Interviewer: A histidine sits on a helix at this site, near a strand bearing an isoleucine. The target is a DUF4258 domain-containing protein from a Candidatus Pacearchaeota archaeon: MKIILTQHVKEQMEERGISEDEIINTIKYPENTRKIDELYYAQKKTAQGTIEVVYEKQSYIKVITVYPL

The starting antibody Fv, numbered sequentially along each chain, is: VH: QVQLQESGPGLVKPSETLSLTCTVSGGSIDIHPWSWIRQPPGKGLEWIGYILNPEYTKYNPSLKSRVTISVDTAKNQFSLNLNSVTAADTAVYYCARLDIRVNSSGVYTFVMDVWGQGTPVTVSS VL: DIVMTQSPLSLPVTPGEPASMSCRSSQSLVDSEGNTYLDWYLQKPGQSPQLLIYLVSNRASGVSDRFSGSGSGTNFTLKISRVEAEDVGVYYCMQLLQLPRTFGPGTKVDIK

Co-folded model of the target and the binder:
Amino acid sequence: MKIILTQHVKEQMEERGISEDEIINTIKYPENTRKIDELYYAQKKTAQGTIEVVYEKQSYIKVITVYPL
Amino acid sequence: QVQLQESGPGLVKPSETLSLTCTVSGGSIDIHPWSWIRQPPGKGLEWIGYILNPEYTKYNPSLKSRVTISVDTAKNQFSLNLNSVTAADTAVYYCARLDIRVNSSGVYTFVMDVWGQGTPVTVSS
Amino acid sequence: DIVMTQSPLSLPVTPGEPASMSCRSSQSLVDSEGNTYLDWYLQKPGQSPQLLIYLVSNRASGVSDRFSGSGSGTNFTLKISRVEAEDVGVYYCMQLLQLPRTFGPGTKVDIK
């Protein structure tokens, strides 16, 4: 499954201290996932706290935003 | 209390660009998706699109080649640009806030819970 | 695009009486998890639209319990148990199962 990170998300990752591996693991192995209309909101606890990854799912996964909870 | 107000020229010449701004007061633009909707005279509602963040927008395919929705967080505003207008683009244009609702079964959705008052736009030479 | 239709297009009502209107979609509004995506908006004369019902049957904040929504698949109903003068306006259903969001043509409710 191809996962795409936009420049906006890459800026959020650096600003918020969230790694690509944490995003990928949250999408692949979430502790909680909810769908809001066409968007998916996945959550996973990391060493630095719980993060939420928002993504769109098509033939690939486009990560839209990521933030700590 | 969050309020939305559309602004922009009420008359636009054919082939030109329609530019509208929605000013958000009483709340932050950062934490919601935002939408534009229009209503031709005497007709029903047409969804134009929404913006979640500067790199994530969704547009009605009927308008996709001509429409841009953008956000200006410093001014607490979001905007609509519609290129190459014709008489068919004459309508009242509404901006709206999207917000999350959940039903008793735990299903989530975005609703358009706050709307602007609407701004009439006529496309005429 | 999912085409939404509504009937009747014009609904004359008598205050104190019940009223009912239909909304139909060109395809099922049910997603792969069994959830149904249909909202109702009311546009009172001279006003912008306002949310009335979300996810088929859930009243928005401040909406009277005289309003109820129901339905499944492609067939949806909005009911007003006792019509009041402030209920006058155009009632739009909207599907949000997929993009673009599409509205029905509206049912215009007016006092006889």

Designer: Those are target H8 and I64. All structures and outcomes here are computed, not measured.

Interviewer: In what direction would heavy-chain Y50G/E55N/Y108H move binding?

Designer: Sharply downward, by prediction. In the starting design, our reference, Y50 hydrogen-bonds to target E38, E55 to target T6 and H8, and Y108 rests on target R34 and I36. The candidate has no reliable placement, so blame cannot be assigned.

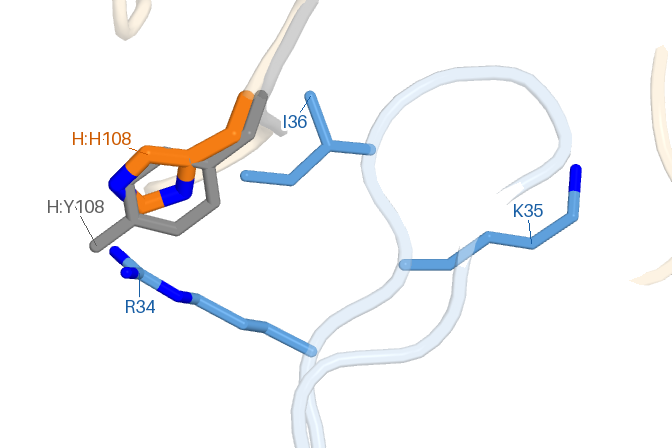
Heavy-chain Y108H overlaid on the earlier pose near target R34 and I36, with old side chains gray, new orange and target blue. Here and below, any dashes link polar atoms that lie close in one sampled model; some don't hold up in repeat predictions, and the text doesn't count them.

Interviewer: What happens to affinity with heavy-chain P54K/Y56F and light-chain E33K?

Designer: Predicted affinity rises greatly, making this the reference. In CDR-H2, K54 leans on target H8, which proline only grazed. F56 loses a hydrogen bond to target E56 but keeps its packing and adds target K62. Neighboring N53 gains hydrogen bonds to target H8, Q12 and T65, perhaps because removing proline frees the loop. Light-chain K33 makes no lasting contact.

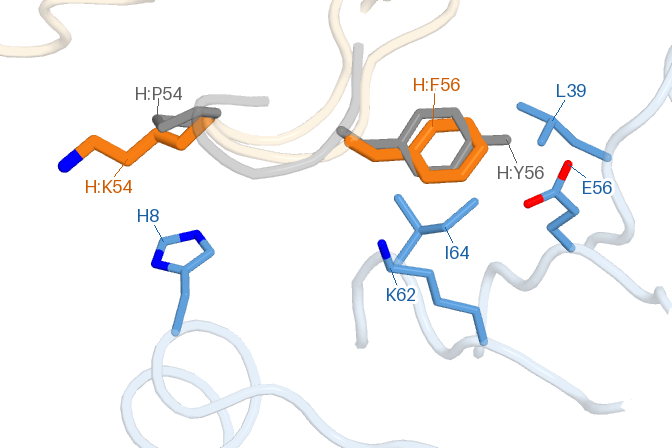
Heavy-chain P54K/Y56F near target H8, L39 and I64.

Interviewer: How does heavy-chain K54P/F56Y change affinity?

Designer: It probably lowers it greatly. Tyrosine recovers its bond to target E56, but N53 loses those three new hydrogen bonds. The earlier gain thus seems to need this pair of positions.

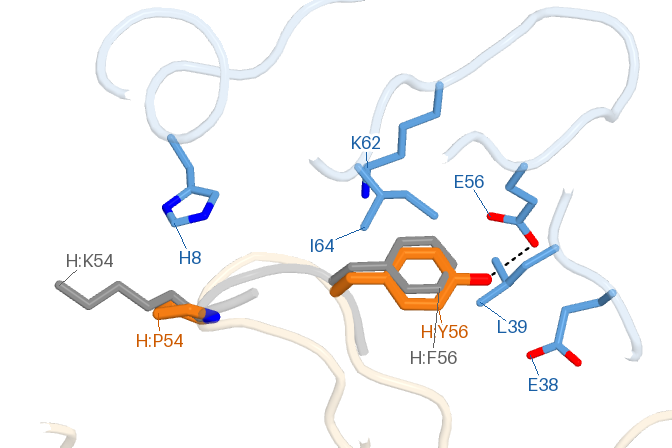
Heavy-chain K54P/F56Y near target H8 and E56.

Interviewer: Which way would heavy-chain K54N/Y108V with light-chain L99R move binding?

Designer: It stays put in the predictions, as does the reference. N54 leaves target H8, V108 keeps tyrosine's packing partners, and R99 forms salt bridges with target D37 and E38. Either lysine's contact is dispensable or the changes offset each other.

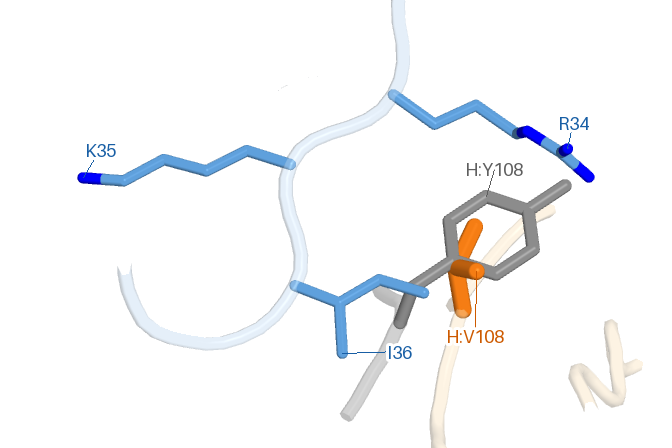
Heavy-chain Y108V beside target R34 and I36.

Interviewer: What happens with light-chain L99S/R101N?

Designer: Predicted affinity falls steeply, with no dependable pose. In CDR-L3, L99 packs against target E38 and R101 pairs with target D37. Small neutral replacements plausibly give up both coverage and charge pairing at this acidic loop.

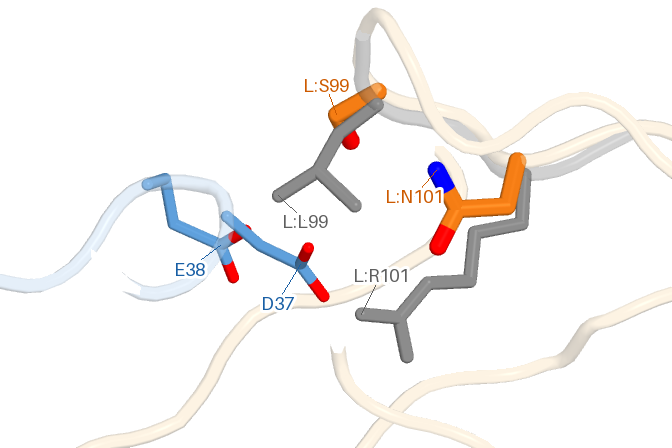
Light-chain L99S/R101N overlaid on the earlier pose near target D37 and E38.

Interviewer: How does heavy-chain L52E with light-chain R101K change affinity?

Designer: It probably lowers it greatly, and the placement is uncertain. Lysine keeps the positive charge facing target D37, whereas glutamate replaces a leucine lying against target I64. Burying a charge there could be costly.

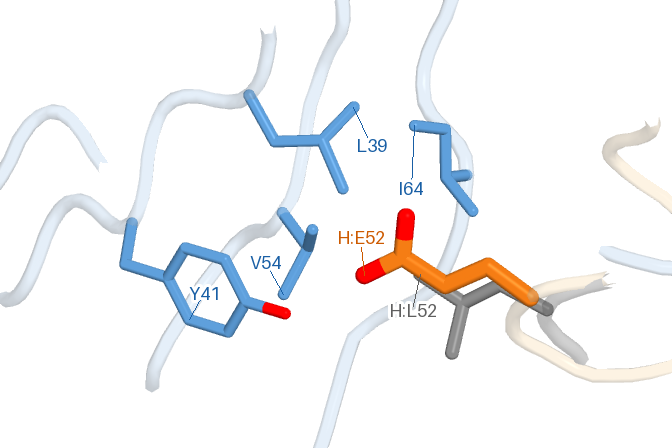
Heavy-chain L52E overlaid on the earlier pose near target L39 and I64.

Interviewer: Where would heavy-chain K58R/I100L with light-chain R101Y take binding?

Designer: Far downward, as modelled. R58 keeps the salt bridge to target E56, and L100 adds target Y41 to its contact with I36. Y101, however, only brushes target D37, so losing that charge pair is one possible cause.

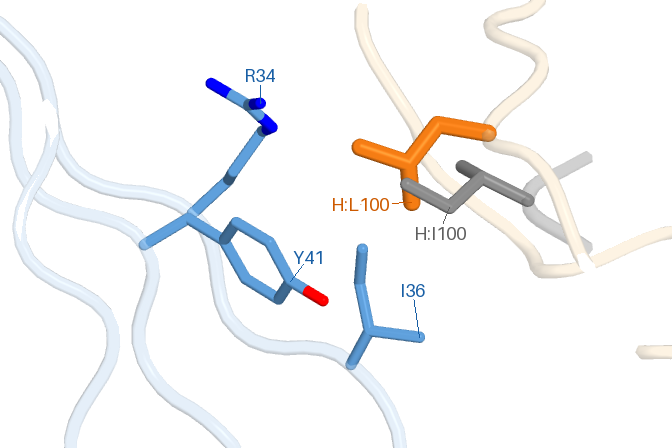
Heavy-chain I100L near target I36 and Y41.

Interviewer: What happens with heavy-chain T57I and light-chain R101K?

Designer: Predicted affinity rises, and both join the reference. Position 57 stays off the target, and K101 trades arginine's salt bridge for a faint contact with target D37. Heavy-chain D30 gains a hydrogen bond to target Q12, but the mutated residues' own contacts do not explain the improvement. Lysine's acceptability here points toward L52E in the earlier loss.

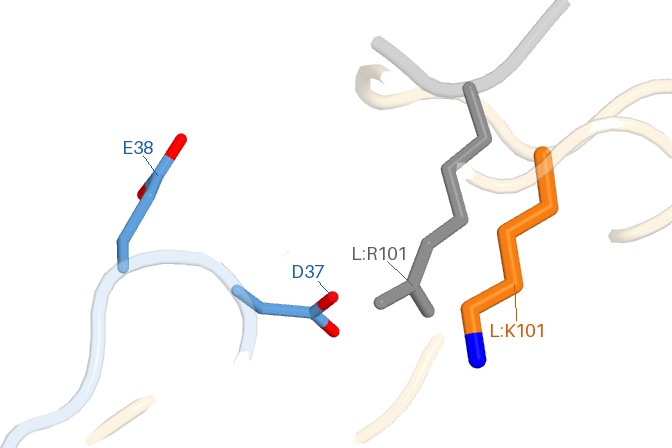
Light-chain R101K near target D37 and E38.

Interviewer: How does heavy-chain K54P/E55G change affinity?

Designer: It probably lowers it greatly. E55 hydrogen-bonds to target T6, pairs with target K62, and packs against target H8, V9 and I64. Glycine keeps only a backbone bond to K62. With proline back, N53 also loses its bonds to target H8 and Q12, so both mutations may contribute.

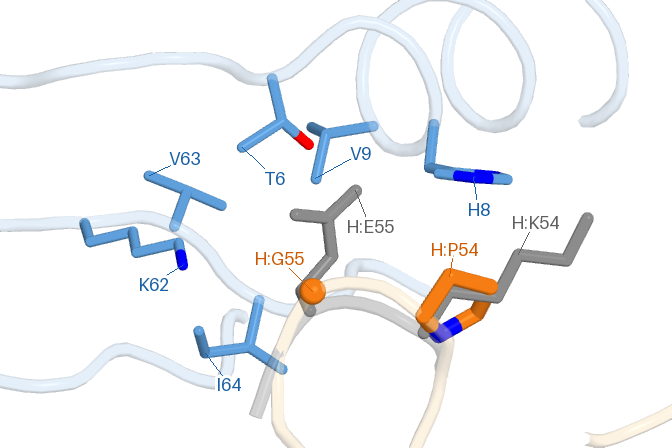
Heavy-chain K54P/E55G near target T6, H8 and K62.

Interviewer: In what direction would heavy-chain D30H/Y50R/L52F move binding?

Designer: Steeply downward, by prediction. H30 gives up aspartate's hydrogen bond to target Q12 and salt bridge to target R16. R50 swaps a hydrogen bond to target D37 for a salt bridge to E38, and F52 reaches target L39 as well as I64. Those additions apparently do not compensate.

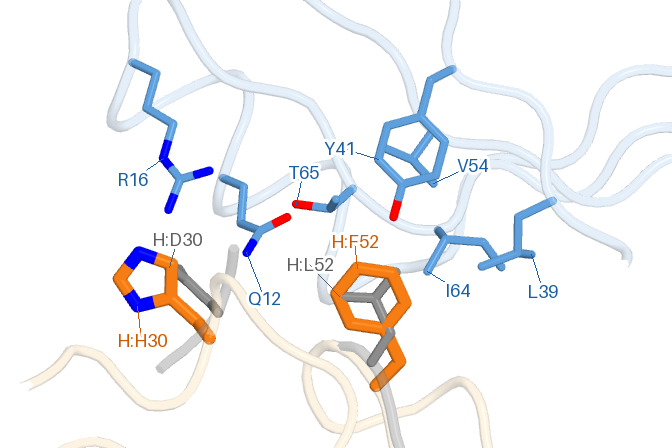
Heavy-chain D30H/L52F near target Q12, R16 and I64.

Interviewer: What happens with heavy-chain W34L/V102T?

Designer: Computed affinity rises, and this becomes the reference. Neither position, in CDR-H1 and CDR-H3 respectively, holds a steady target contact before or after. Heavy-chain L52 newly packs against target T65, so an indirect adjustment of the loops is possible.

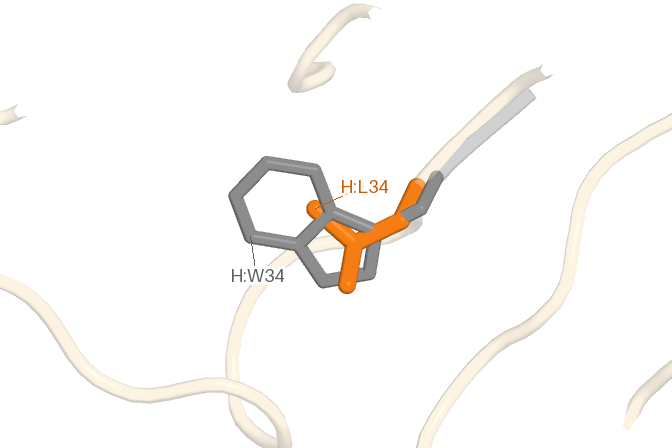
Heavy-chain W34L, with no target residue close enough to draw.

Interviewer: How does heavy-chain E55D/I100L/F110I change affinity?

Designer: It probably lowers it greatly. The shorter D55 still bonds to target T6 but loses the K62 salt bridge and most of its packing. In CDR-H3, L100 loses target Y41, and I110 loses target L39 and Y41. These conservative substitutions seem to sacrifice reach and fit.

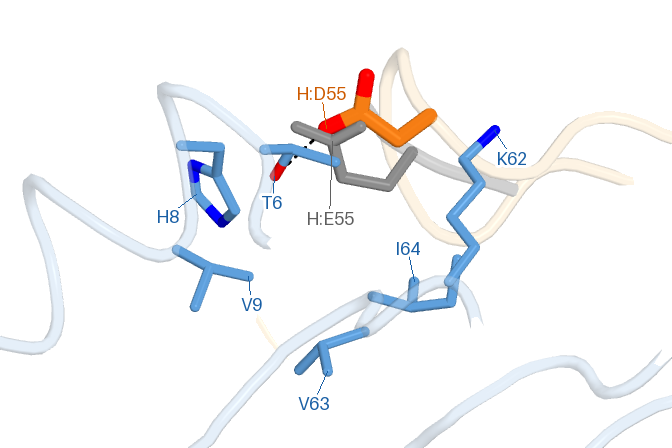
Heavy-chain E55D near target T6, V9 and K62.

Interviewer: Which way would heavy-chain N53H/F110Y move binding?

Designer: Downward, in the model. H53 abandons asparagine's bonds to target H8, Q12 and the I64 backbone, and bonds to target Y41. Y110 also bonds to Y41 but leaves target L39. Heavy-chain E55 loses target T6, suggesting that CDR-H2 shifts.

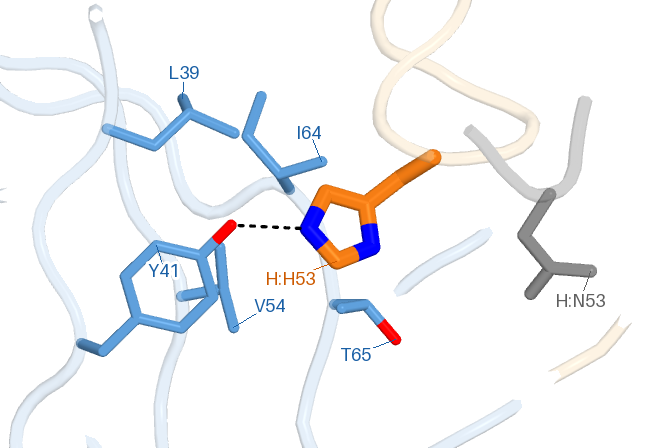
Heavy-chain N53H near target Y41 and I64, with the old binder overlaid on the new pose.

Interviewer: What happens with heavy-chain K54P/F56Y and light-chain T36N?

Designer: Predicted affinity falls sharply. P54 leaves target H8, Y56 loses contact with target E38, and light-chain position 36 remains off the interface. Heavy-chain D30 loses its bonds to target Q12, R16 and T65. Again, proline accompanies weakened contacts with the helix.

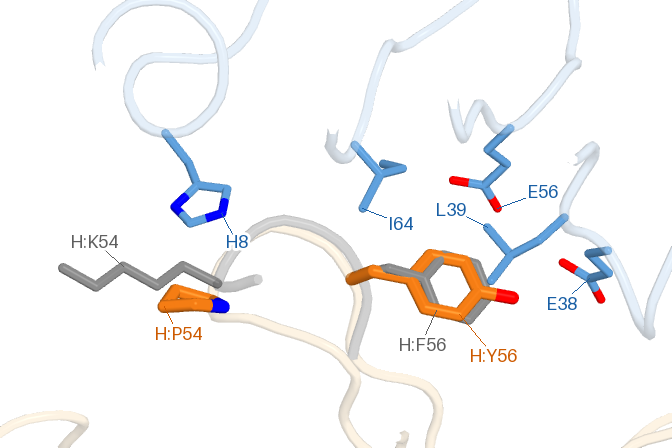
Heavy-chain K54P/F56Y near target H8, E38 and I64.

Interviewer: How does heavy-chain F56Y/Y108D change affinity?

Designer: It probably leaves it about unchanged, so the reference stays. Y56 keeps phenylalanine's packing and adds a hydrogen bond to target E38, while D108 still touches target R34 and I36. Tyrosine appears tolerable, making proline the likelier cause when K54P and F56Y come together.

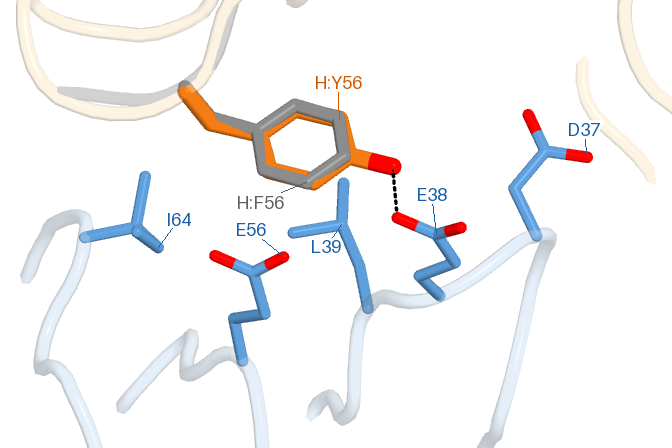
Heavy-chain F56Y near target E38, L39 and I64.

Interviewer: Where would heavy-chain Y108S/F110I with light-chain K101F take binding?

Designer: Far downward, by prediction, with no trustworthy pose. In the reference, F110 covers target I36, D37, L39 and Y41, and K101 now forms a salt bridge with D37. Since position 108 accepts varied replacements, losing that ring or that charge seems the likelier explanation.

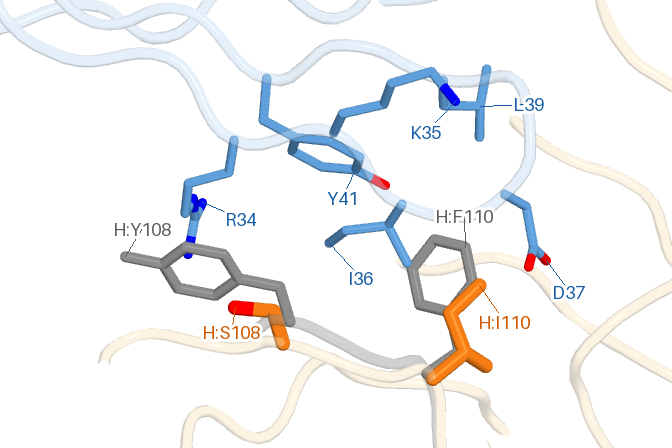
Heavy-chain Y108S/F110I overlaid on the earlier pose near target I36, D37 and Y41.

Interviewer: Which design comes out best overall?

Designer: The one carrying heavy-chain W34L/P54K/Y56F/T57I/V102T and light-chain E33K/R101K. Its predicted binding is far stronger than the start's, with a confidently modelled interface: VH: QVQLQESGPGLVKPSETLSLTCTVSGGSIDIHPLSWIRQPPGKGLEWIGYILNKEFIKYNPSLKSRVTISVDTAKNQFSLNLNSVTAADTAVYYCARLDIRTNSSGVYTFVMDVWGQGTPVTVSS VL: DIVMTQSPLSLPVTPGEPASMSCRSSQSLVDSKGNTYLDWYLQKPGQSPQLLIYLVSNRASGVSDRFSGSGSGTNFTLKISRVEAEDVGVYYCMQLLQLPKTFGPGTKVDIK

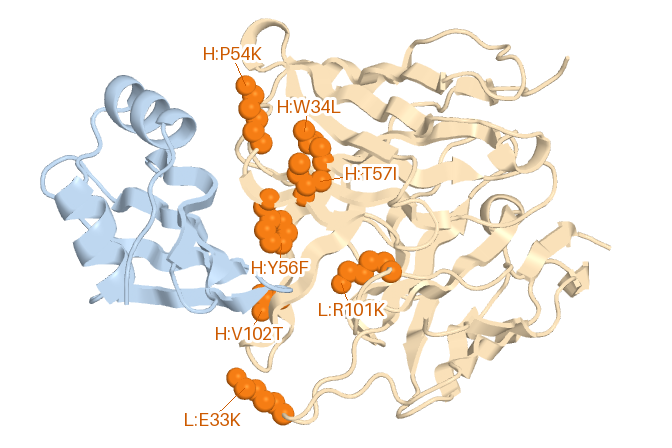
The final complex, with target pale blue, binder pale orange and changed side chains as orange spheres.

Interviewer: What does this target want from a binder?

Designer: Along the target's helix and neighboring strand, the predictions favor heavy-chain D30 for Q12 and R16, N53 for its hydrogen bonds, and the full length of E55 for T6 and K62. Against the target's nonpolar surface of I36, L39, Y41 and I64, they favor heavy-chain L52, I100, F110 and an aromatic ring at 56. Near target D37 they favor a positive light-chain residue at 101. Heavy-chain 108 looks permissive.

They disfavor proline at heavy-chain 54, an acid at 52, shorter side chains at 55, isoleucine at 110 and neutral residues at light-chain 101. Each of these lessons is inferred from mutations made in combination.